Side-chain recognition of bacterial translational initiation factor 1 by an antibody Fv

The starting design was an antibody Fv, a pair of heavy and light variable domains, set against a strand and neighboring loops of bacterial translational initiation factor 1. All structures and outcomes described here were model predictions, and none was checked by experiment.

Target sequence, possibly a single domain of the protein: MEIFGGIVERGEVSQVHQDGYIISSLDRNGIITRPIKPVGTESYKAGDRVYYFIFNDGTGRIICGM

Starting design: VH: EVQLQQSGAELVRAGSSVKMSCKASGYTFTDYYMNWVKQRPGQGLEWIGYIDPDNGNTKYNEKFKGKTTLTVDKSSSTAYMQLRSLTSEDSAVYFCARTSDYDSDDYKGYWGQGTTLTVSS VL: DIQMTQTTSSLSASLGDRVTISCRASQDIFNYLNWYQQKPDGTVKLLIYYSNKLQSGVPSRFSGSGSGTDYSLTISNLEQEDIATYFCQQRVVAPYTFGGGTKLEIK

Predicted structure:
Amino acid sequence: MEIFGGIVERGEVSQVHQDGYIISSLDRNGIITRPIKPVGTESYKAGDRVYYFIFNDGTGRIICGM
Amino acid sequence: EVQLQQSGAELVRAGSSVKMSCKASGYTFTDYYMNWVKQRPGQGLEWIGYIDPDNGNTKYNEKFKGKTTLTVDKSSSTAYMQLRSLTSEDSAVYFCARTSDYDSDDYKGYWGQGTTLTVSS
Amino acid sequence: DIQMTQTTSSLSASLGDRVTISCRASQDIFNYLNWYQQKPDGTVKLLIYYSNKLQSGVPSRFSGSGSGTDYSLTISNLEQEDIATYFCQQRVVAPYTFGGGTKLEIK
């Protein structure tokens, strides 16, 4: 049986583009996200630390700044 | 117009330190990250790190941690890179380069002219 | 760290040719790839950002393409001023690594 769910992690914004943000995981070494967008309207820049979540299929969102 | 004017060539002895500069003009200095890049003779480019001039926060390539210190002076719109414990492996041209986020109307990347560092035995 | 590979280190072509320079990433970099031109005098300029977007002031004979791990820079109608070394760089995650460069010469 496959477990359905995702993870919530701490991350650092690695790259910013209108198509989304690349987040580098602070909790899992060497892990980066595909481009993801914030749940809210907050804007971020490279180096900003955030809380974010990722589902098993790689989709996810930035929750908020740390 | 955006300009990044780097300090002149340096000839220094092994074991010493050097601090080179990158003076920015033509834009709001604190709005963009300043990157530093190393190029050894006849070789490719290596990213050293960046500094956020607004708050002084840095990100370093692990290879250059302990070797380099990046700083800024907001009042003069100048970024600095200090290299310590110099060896012949540090002989290279060093570039500063501005980066911006990829947004819809953005253009990327202005580079300084480079500073040549020669480390003598 | 993400490795960027330009397998061709040197390329000879004639004026007016169409040349393609390749760059491969060790993992998906989601189009966060730049191309740079370094002239023989050492000056470096950004040509292409985000895989295929042309930097302001760069001639339209330069174009970029690719996705995932495989990217290309194409120069159509090669001119004398295009003699340079061309580098790719990923900017998806630090350290923002460069390819080894491809030196373009006129034969």

Residues were numbered sequentially along each chain, not by an antibody convention. Antibody residues are marked heavy or light throughout.

The CDR3 loops of both chains met the target strand running from Ser14 to His17. Light Val92 and light Arg91 made backbone hydrogen bonds to target Ser14 and Gln15, respectively, while heavy Tyr102 paired its backbone with that of target Val16. Light Tyr32, light Tyr50 and heavy Tyr102 gathered around target His17. To one side, light Phe30, Val92 and Val93 covered a largely nonpolar patch around target Ile22 and Ile32. To the other, heavy Tyr33 lay against target Ala46, and heavy Asp52 and Lys59 formed salt bridges with target Lys45 and Glu12, respectively. Each variant was made from, and compared with, the best design so far, called the parent.

1. Mutation of heavy aspartate 103 to asparagine, in CDR-H3, was computed to be neutral. The aspartate had no steady contact with the target, whereas the amide, similar in shape but uncharged, rested against target His17. That added contact brought no evident advantage, and the starting design remained the parent.

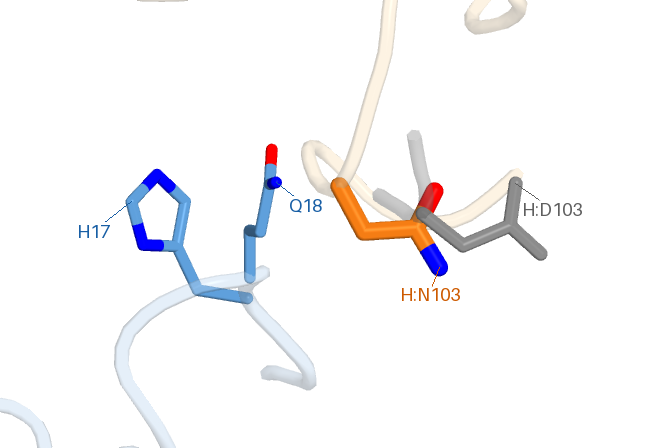
Heavy aspartate 103 to asparagine near target His17 and Gln18, with the old side chain in gray, the new one in orange and target residues in blue. These views use one predicted model apiece and draw its polar contacts as dashes; the text goes by what most predictions agree on, which may be fewer bonds.

2. Changing light tyrosine 32 to arginine, in CDR-L1, was computed to be favorable. The tyrosine had lain against target Gln15, His17 and Ile22. Arginine kept the contacts with Gln15 and Ile22, hydrogen-bonded to Gln15 and the backbone of Gly20, and formed a salt bridge with Asp19. These polar interactions plausibly outweighed the loss of the His17 contact and of the backbone bond from light Arg91 to target Gln15. The variant became the parent.

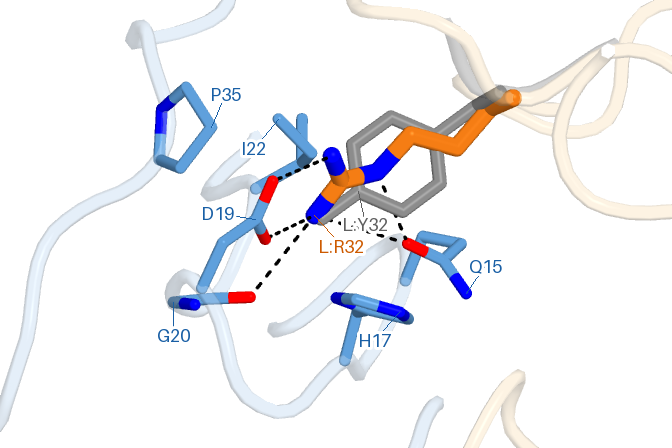
Light tyrosine 32 to arginine, with target Gln15, His17, Asp19, Gly20, Ile22 and Pro35.

3. Light tyrosine 50 to glutamate, in CDR-L2, was computed to be strongly unfavorable. In the parent, the tyrosine leaned on target His17 and hydrogen-bonded to Asp19, but the variant could not be placed reliably on the target. Glutamate probably removed a useful aromatic surface while bringing a negative charge close to that of Asp19. The tyrosine was kept.

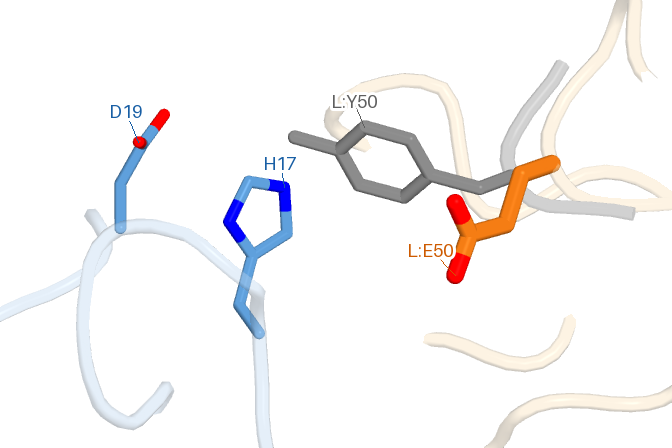
Light tyrosine 50 to glutamate beside target His17 and Asp19.

4. Heavy aspartate 103 to asparagine, now made alongside light Arg32, gave a favorable computed result. In this parent the aspartate already touched target Gln18. Asparagine preserved that contact, added one with His17 and hydrogen-bonded to the Gln18 backbone. An amide can donate a hydrogen bond where a carboxylate cannot, and shedding a negative charge near target Asp19 may also have helped. The contrast with the first variant suggested that the mutation's value depended on its surroundings. It was carried forward with light Arg32.

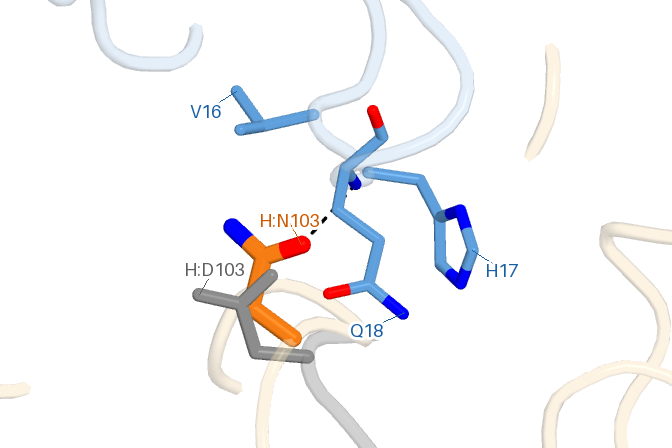
Heavy aspartate 103 to asparagine, with target Val16, His17 and Gln18.

5. For light arginine 91 to serine, in CDR-L3, the computed effect was highly unfavorable. The arginine only grazed target Gln15 in the parent, yet the serine variant had no dependable binding geometry. So slight a contact did not explain the loss, although the long side chain may have supported the surrounding antibody loops. The parent stood.

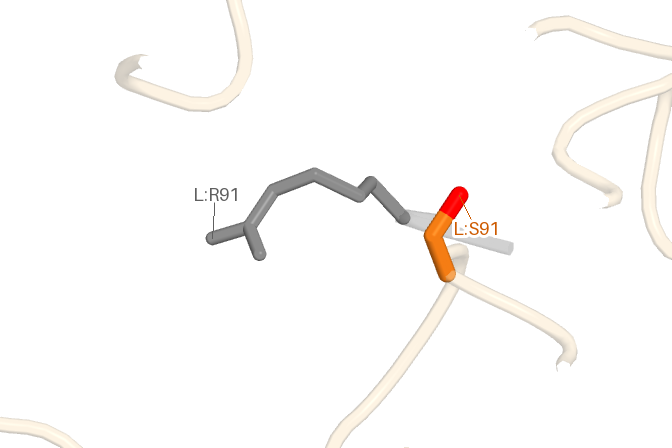
Light arginine 91 to serine, with no target residue near enough to be drawn.

6. Replacing light arginine 32 with asparagine was computed to be strongly unfavorable. In the current parent, the arginine lay along target Gln15 and Ile22 and hydrogen-bonded to Gln15 and the Gly20 backbone. With asparagine, the arrangement of the complex became uncertain. The amide may have given up these interactions without a geometry suited to making others, and the mutation was dropped.

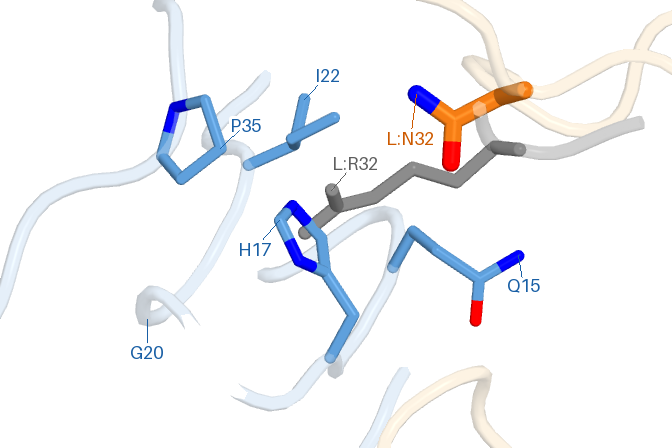
Light arginine 32 to asparagine, with target Gln15, His17, Gly20, Ile22 and Pro35.

7. Light valine 92 to phenylalanine, in CDR-L3, was also computed to be very unfavorable. The valine fitted against target Ile22 and Ile32 while its backbone bonded to Ser14. No trustworthy complex emerged for the variant. Although both side chains are hydrophobic, the ring was probably too bulky to fit while the backbone stayed close to the target strand. Valine was retained.

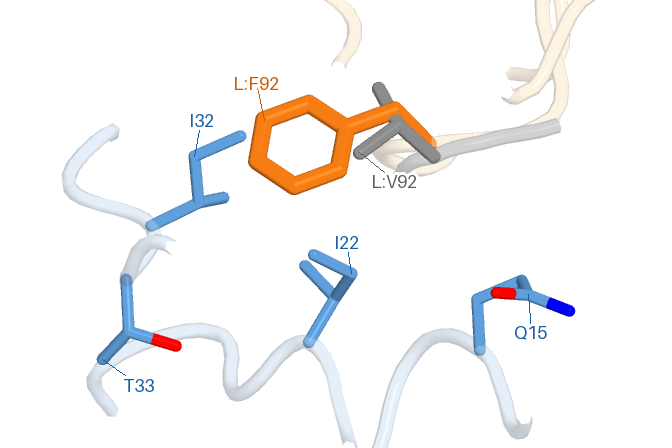
Light valine 92 to phenylalanine, overlaid on the parent's pose, with target Gln15, Ile22, Ile32 and Thr33.

8. Mutation of light tyrosine 96 to aspartate, in the same loop, had a strongly unfavorable computed outcome. The parent's tyrosine hydrogen-bonded to the backbone of target Ser14, whereas the variant's placement was unresolved. Aspartate is much shorter and lacks the hydroxyl donor, so it presumably could not replace that bond and left a charge where the ring had been. The parent was unchanged.

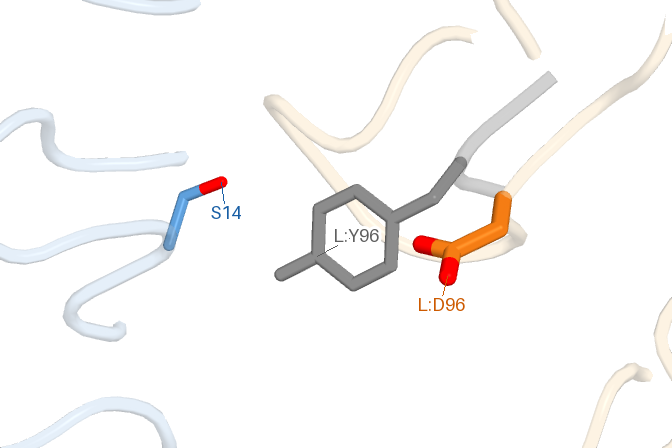
Light tyrosine 96 to aspartate near target Ser14.

9. Light phenylalanine 30 to glutamine, in CDR-L1, was computed to be highly unfavorable. The ring had spread over target Ile22, Arg34 and Pro35, and without it no convincing docked arrangement was found. Isoleucine, proline and the aliphatic stem of arginine offer a surface suited to a flat hydrophobic group, which a flexible, polar glutamine probably covered poorly. Phenylalanine stayed.

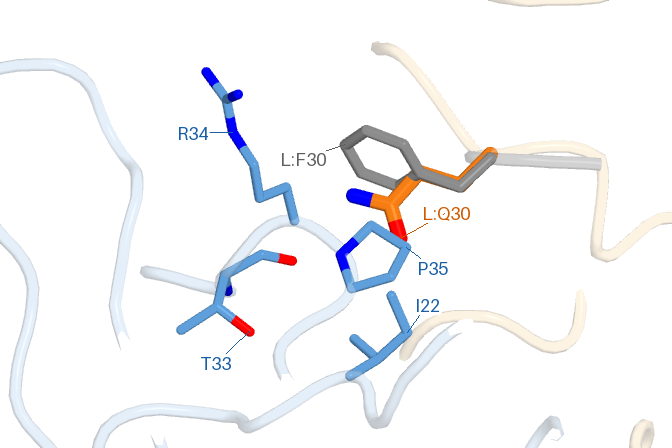
Light phenylalanine 30 to glutamine, superimposed on the parent's pose, with target Ile22, Thr33, Arg34 and Pro35.

10. Changing heavy asparagine 103 to serine made essentially no computed difference. Serine only brushed target Val16, His17 and Gln18, giving up the closer contacts of asparagine and its bond to the Gln18 backbone. Those interactions therefore seemed dispensable, and the earlier gain may have owed more to removing the aspartate's charge. Asparagine remained in the parent.

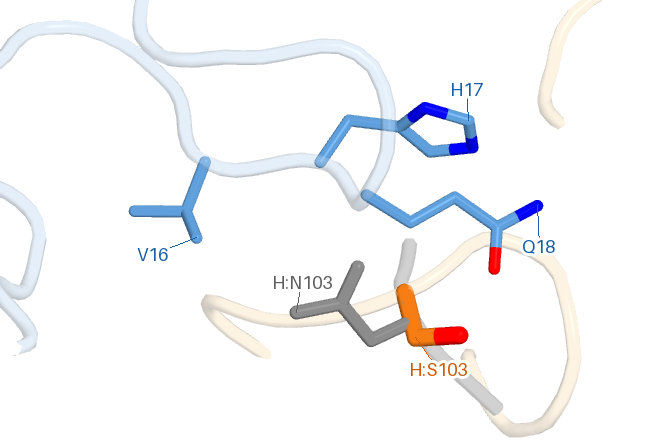
Heavy asparagine 103 to serine, with target Val16, His17 and Gln18.

11. Light arginine 91 to tyrosine was computed to be strongly unfavorable. As with serine, a residue in only marginal contact with target Gln15 was replaced, and the complex was no longer well defined. Since neither a small side chain nor a large aromatic one served, the arginine's charge or shape may have mattered in a way that its target contacts did not reveal. It was again kept.

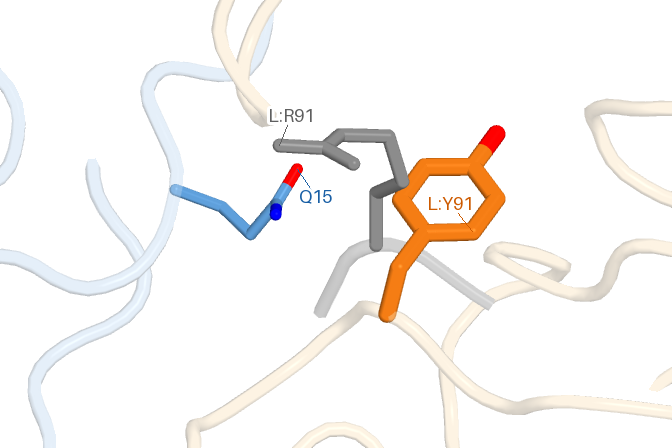
Light arginine 91 to tyrosine near target Gln15.

12. The computed effect of heavy aspartate 52 to glutamine, in CDR-H2, was unfavorable. The salt bridge with target Lys45 gave way to glancing contacts with Lys45 and Ala46. Nearby heavy Asp54 took up a salt bridge with the lysine, but this apparently did not compensate in full. A carboxylate at heavy position 52 seemed the better partner, and it was retained.

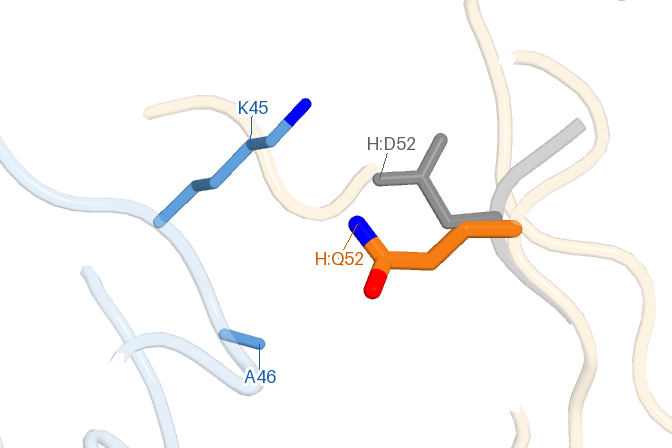
Heavy aspartate 52 to glutamine beside target Lys45 and Ala46.

13. Light glutamine 27 to tryptophan, in CDR-L1, was computed to be very unfavorable. The glutamine sat at the rim of the interface, scarcely reaching target Ile32, and the variant yielded no credible binding mode. The contacts offered little explanation, though the bulky indole might have disturbed the loop bearing light Phe30. The mutation was not adopted.

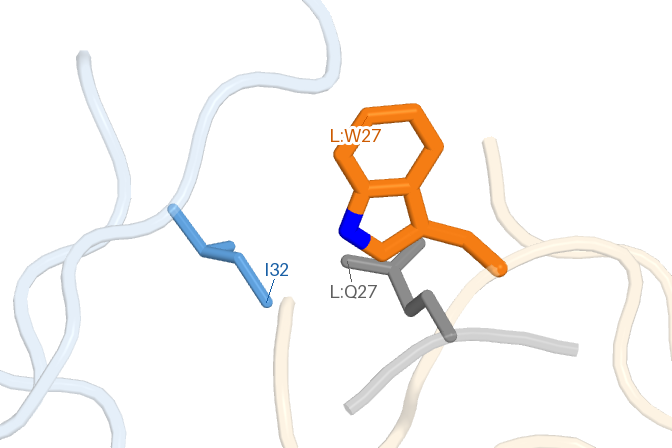
Light glutamine 27 to tryptophan near target Ile32.

14. Replacing light arginine 32 with serine was computed to be strongly favorable. The arginine's contacts with target Gln15, Gly20 and Ile22 were exchanged for a hydrogen bond to His17. Light Arg91 regained its backbone bond to target Gln15, and light Phe30 picked up contact with Thr33. Meanwhile, heavy Asn103 lost its His17 contact and its bond to the Gln18 backbone, and light Tyr50 lost its bond to Asp19. The small hydroxyl side chain may have let the light chain settle better against the target strand. Shortening alone seemed insufficient, given the result with asparagine, so the precise fit to His17 probably mattered. This variant became the parent.

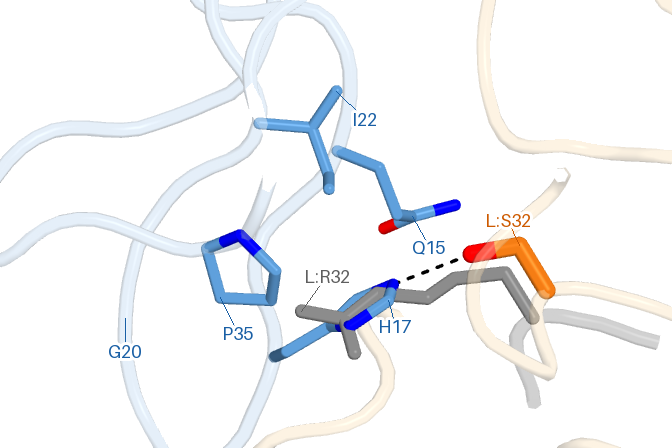
Light arginine 32 to serine, with target Gln15, His17, Gly20, Ile22 and Pro35.

15. Light aspartate 28 to glutamate, in CDR-L1, gave a strongly unfavorable computed result. Both residues made only faint contact with target Ile32, while elsewhere heavy Asn103 lost its contact with target Gln18. These small differences did not account for so large a penalty from one added methylene group. Aspartate was kept.

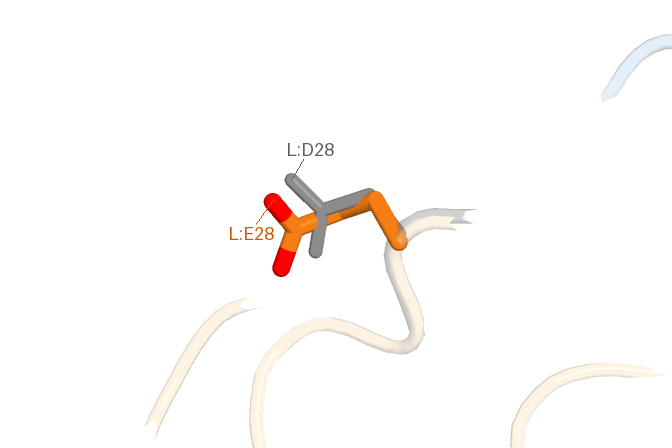
Light aspartate 28 to glutamate, with no target residue within drawing range.

16. Heavy tyrosine 102 to phenylalanine, in CDR-H3, was computed to be neutral. Either ring lay against target Gln15 and His17, and the backbone pairing with Val16 persisted. The hydroxyl thus appeared to contribute little, and the tyrosine-bearing parent was retained.

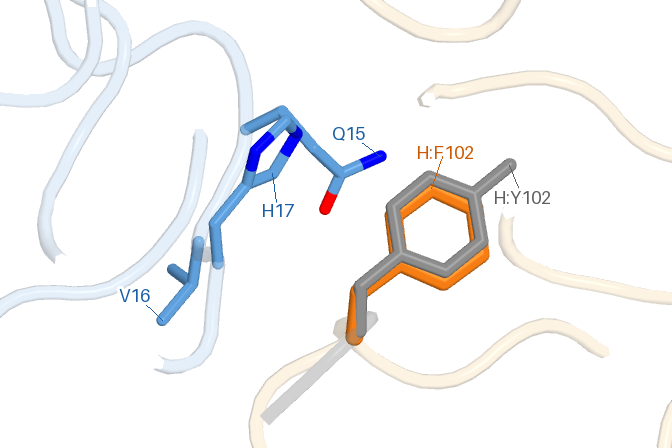
Heavy tyrosine 102 to phenylalanine, with target Gln15, Val16 and His17.

The best design overall was variant 14. It differed from the start by heavy aspartate 103 to asparagine and light tyrosine 32 to serine, the latter reached by way of arginine. It was computed to be far more favorable than the starting design, and its interface was predicted with confidence.

Final design: VH: EVQLQQSGAELVRAGSSVKMSCKASGYTFTDYYMNWVKQRPGQGLEWIGYIDPDNGNTKYNEKFKGKTTLTVDKSSSTAYMQLRSLTSEDSAVYFCARTSDYNSDDYKGYWGQGTTLTVSS VL: DIQMTQTTSSLSASLGDRVTISCRASQDIFNSLNWYQQKPDGTVKLLIYYSNKLQSGVPSRFSGSGSGTDYSLTISNLEQEDIATYFCQQRVVAPYTFGGGTKLEIK

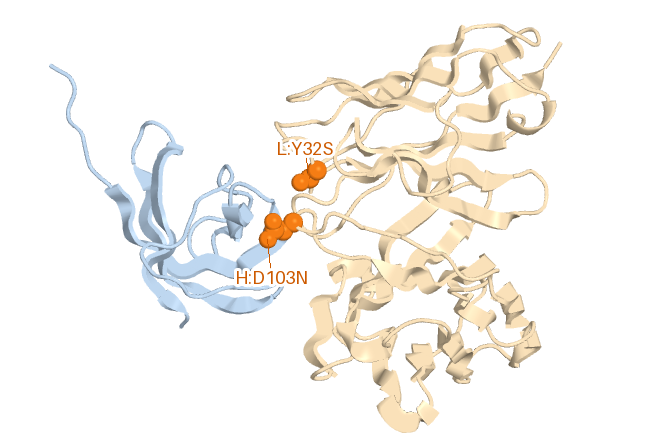
The final complex, with the target in pale blue, the antibody in pale orange and the side chains that differ from the start as orange spheres.

For this target, the predictions favored a binder that followed the Ser14 to His17 strand closely, with backbone hydrogen bonds from light Val92, light Arg91 and heavy Tyr102, and a further bond from light Tyr96. Around target His17, they favored serine at light 32, tyrosine at light 50 and an aromatic ring, with or without a hydroxyl, at heavy 102. A small, uncharged polar residue suited heavy 103. The target patch formed by Ile22, Ile32 and Pro35 was best served by a ring at light 30 and a compact hydrophobic residue at light 92, and target Lys45 by a carboxylate at heavy 52. The heavy Lys59 salt bridge to target Glu12 and the heavy Tyr33 contact with target Ala46 persisted but were never varied.

The predictions argued against acidic replacements for light Tyr50 or Tyr96, aromatic bulk at light 92, and an amide at light 30, light 32 or heavy 52. They also favored leaving light Gln27, Asp28 and Arg91 in place, since every substitution tried there was costly despite how little those side chains appeared to touch the target.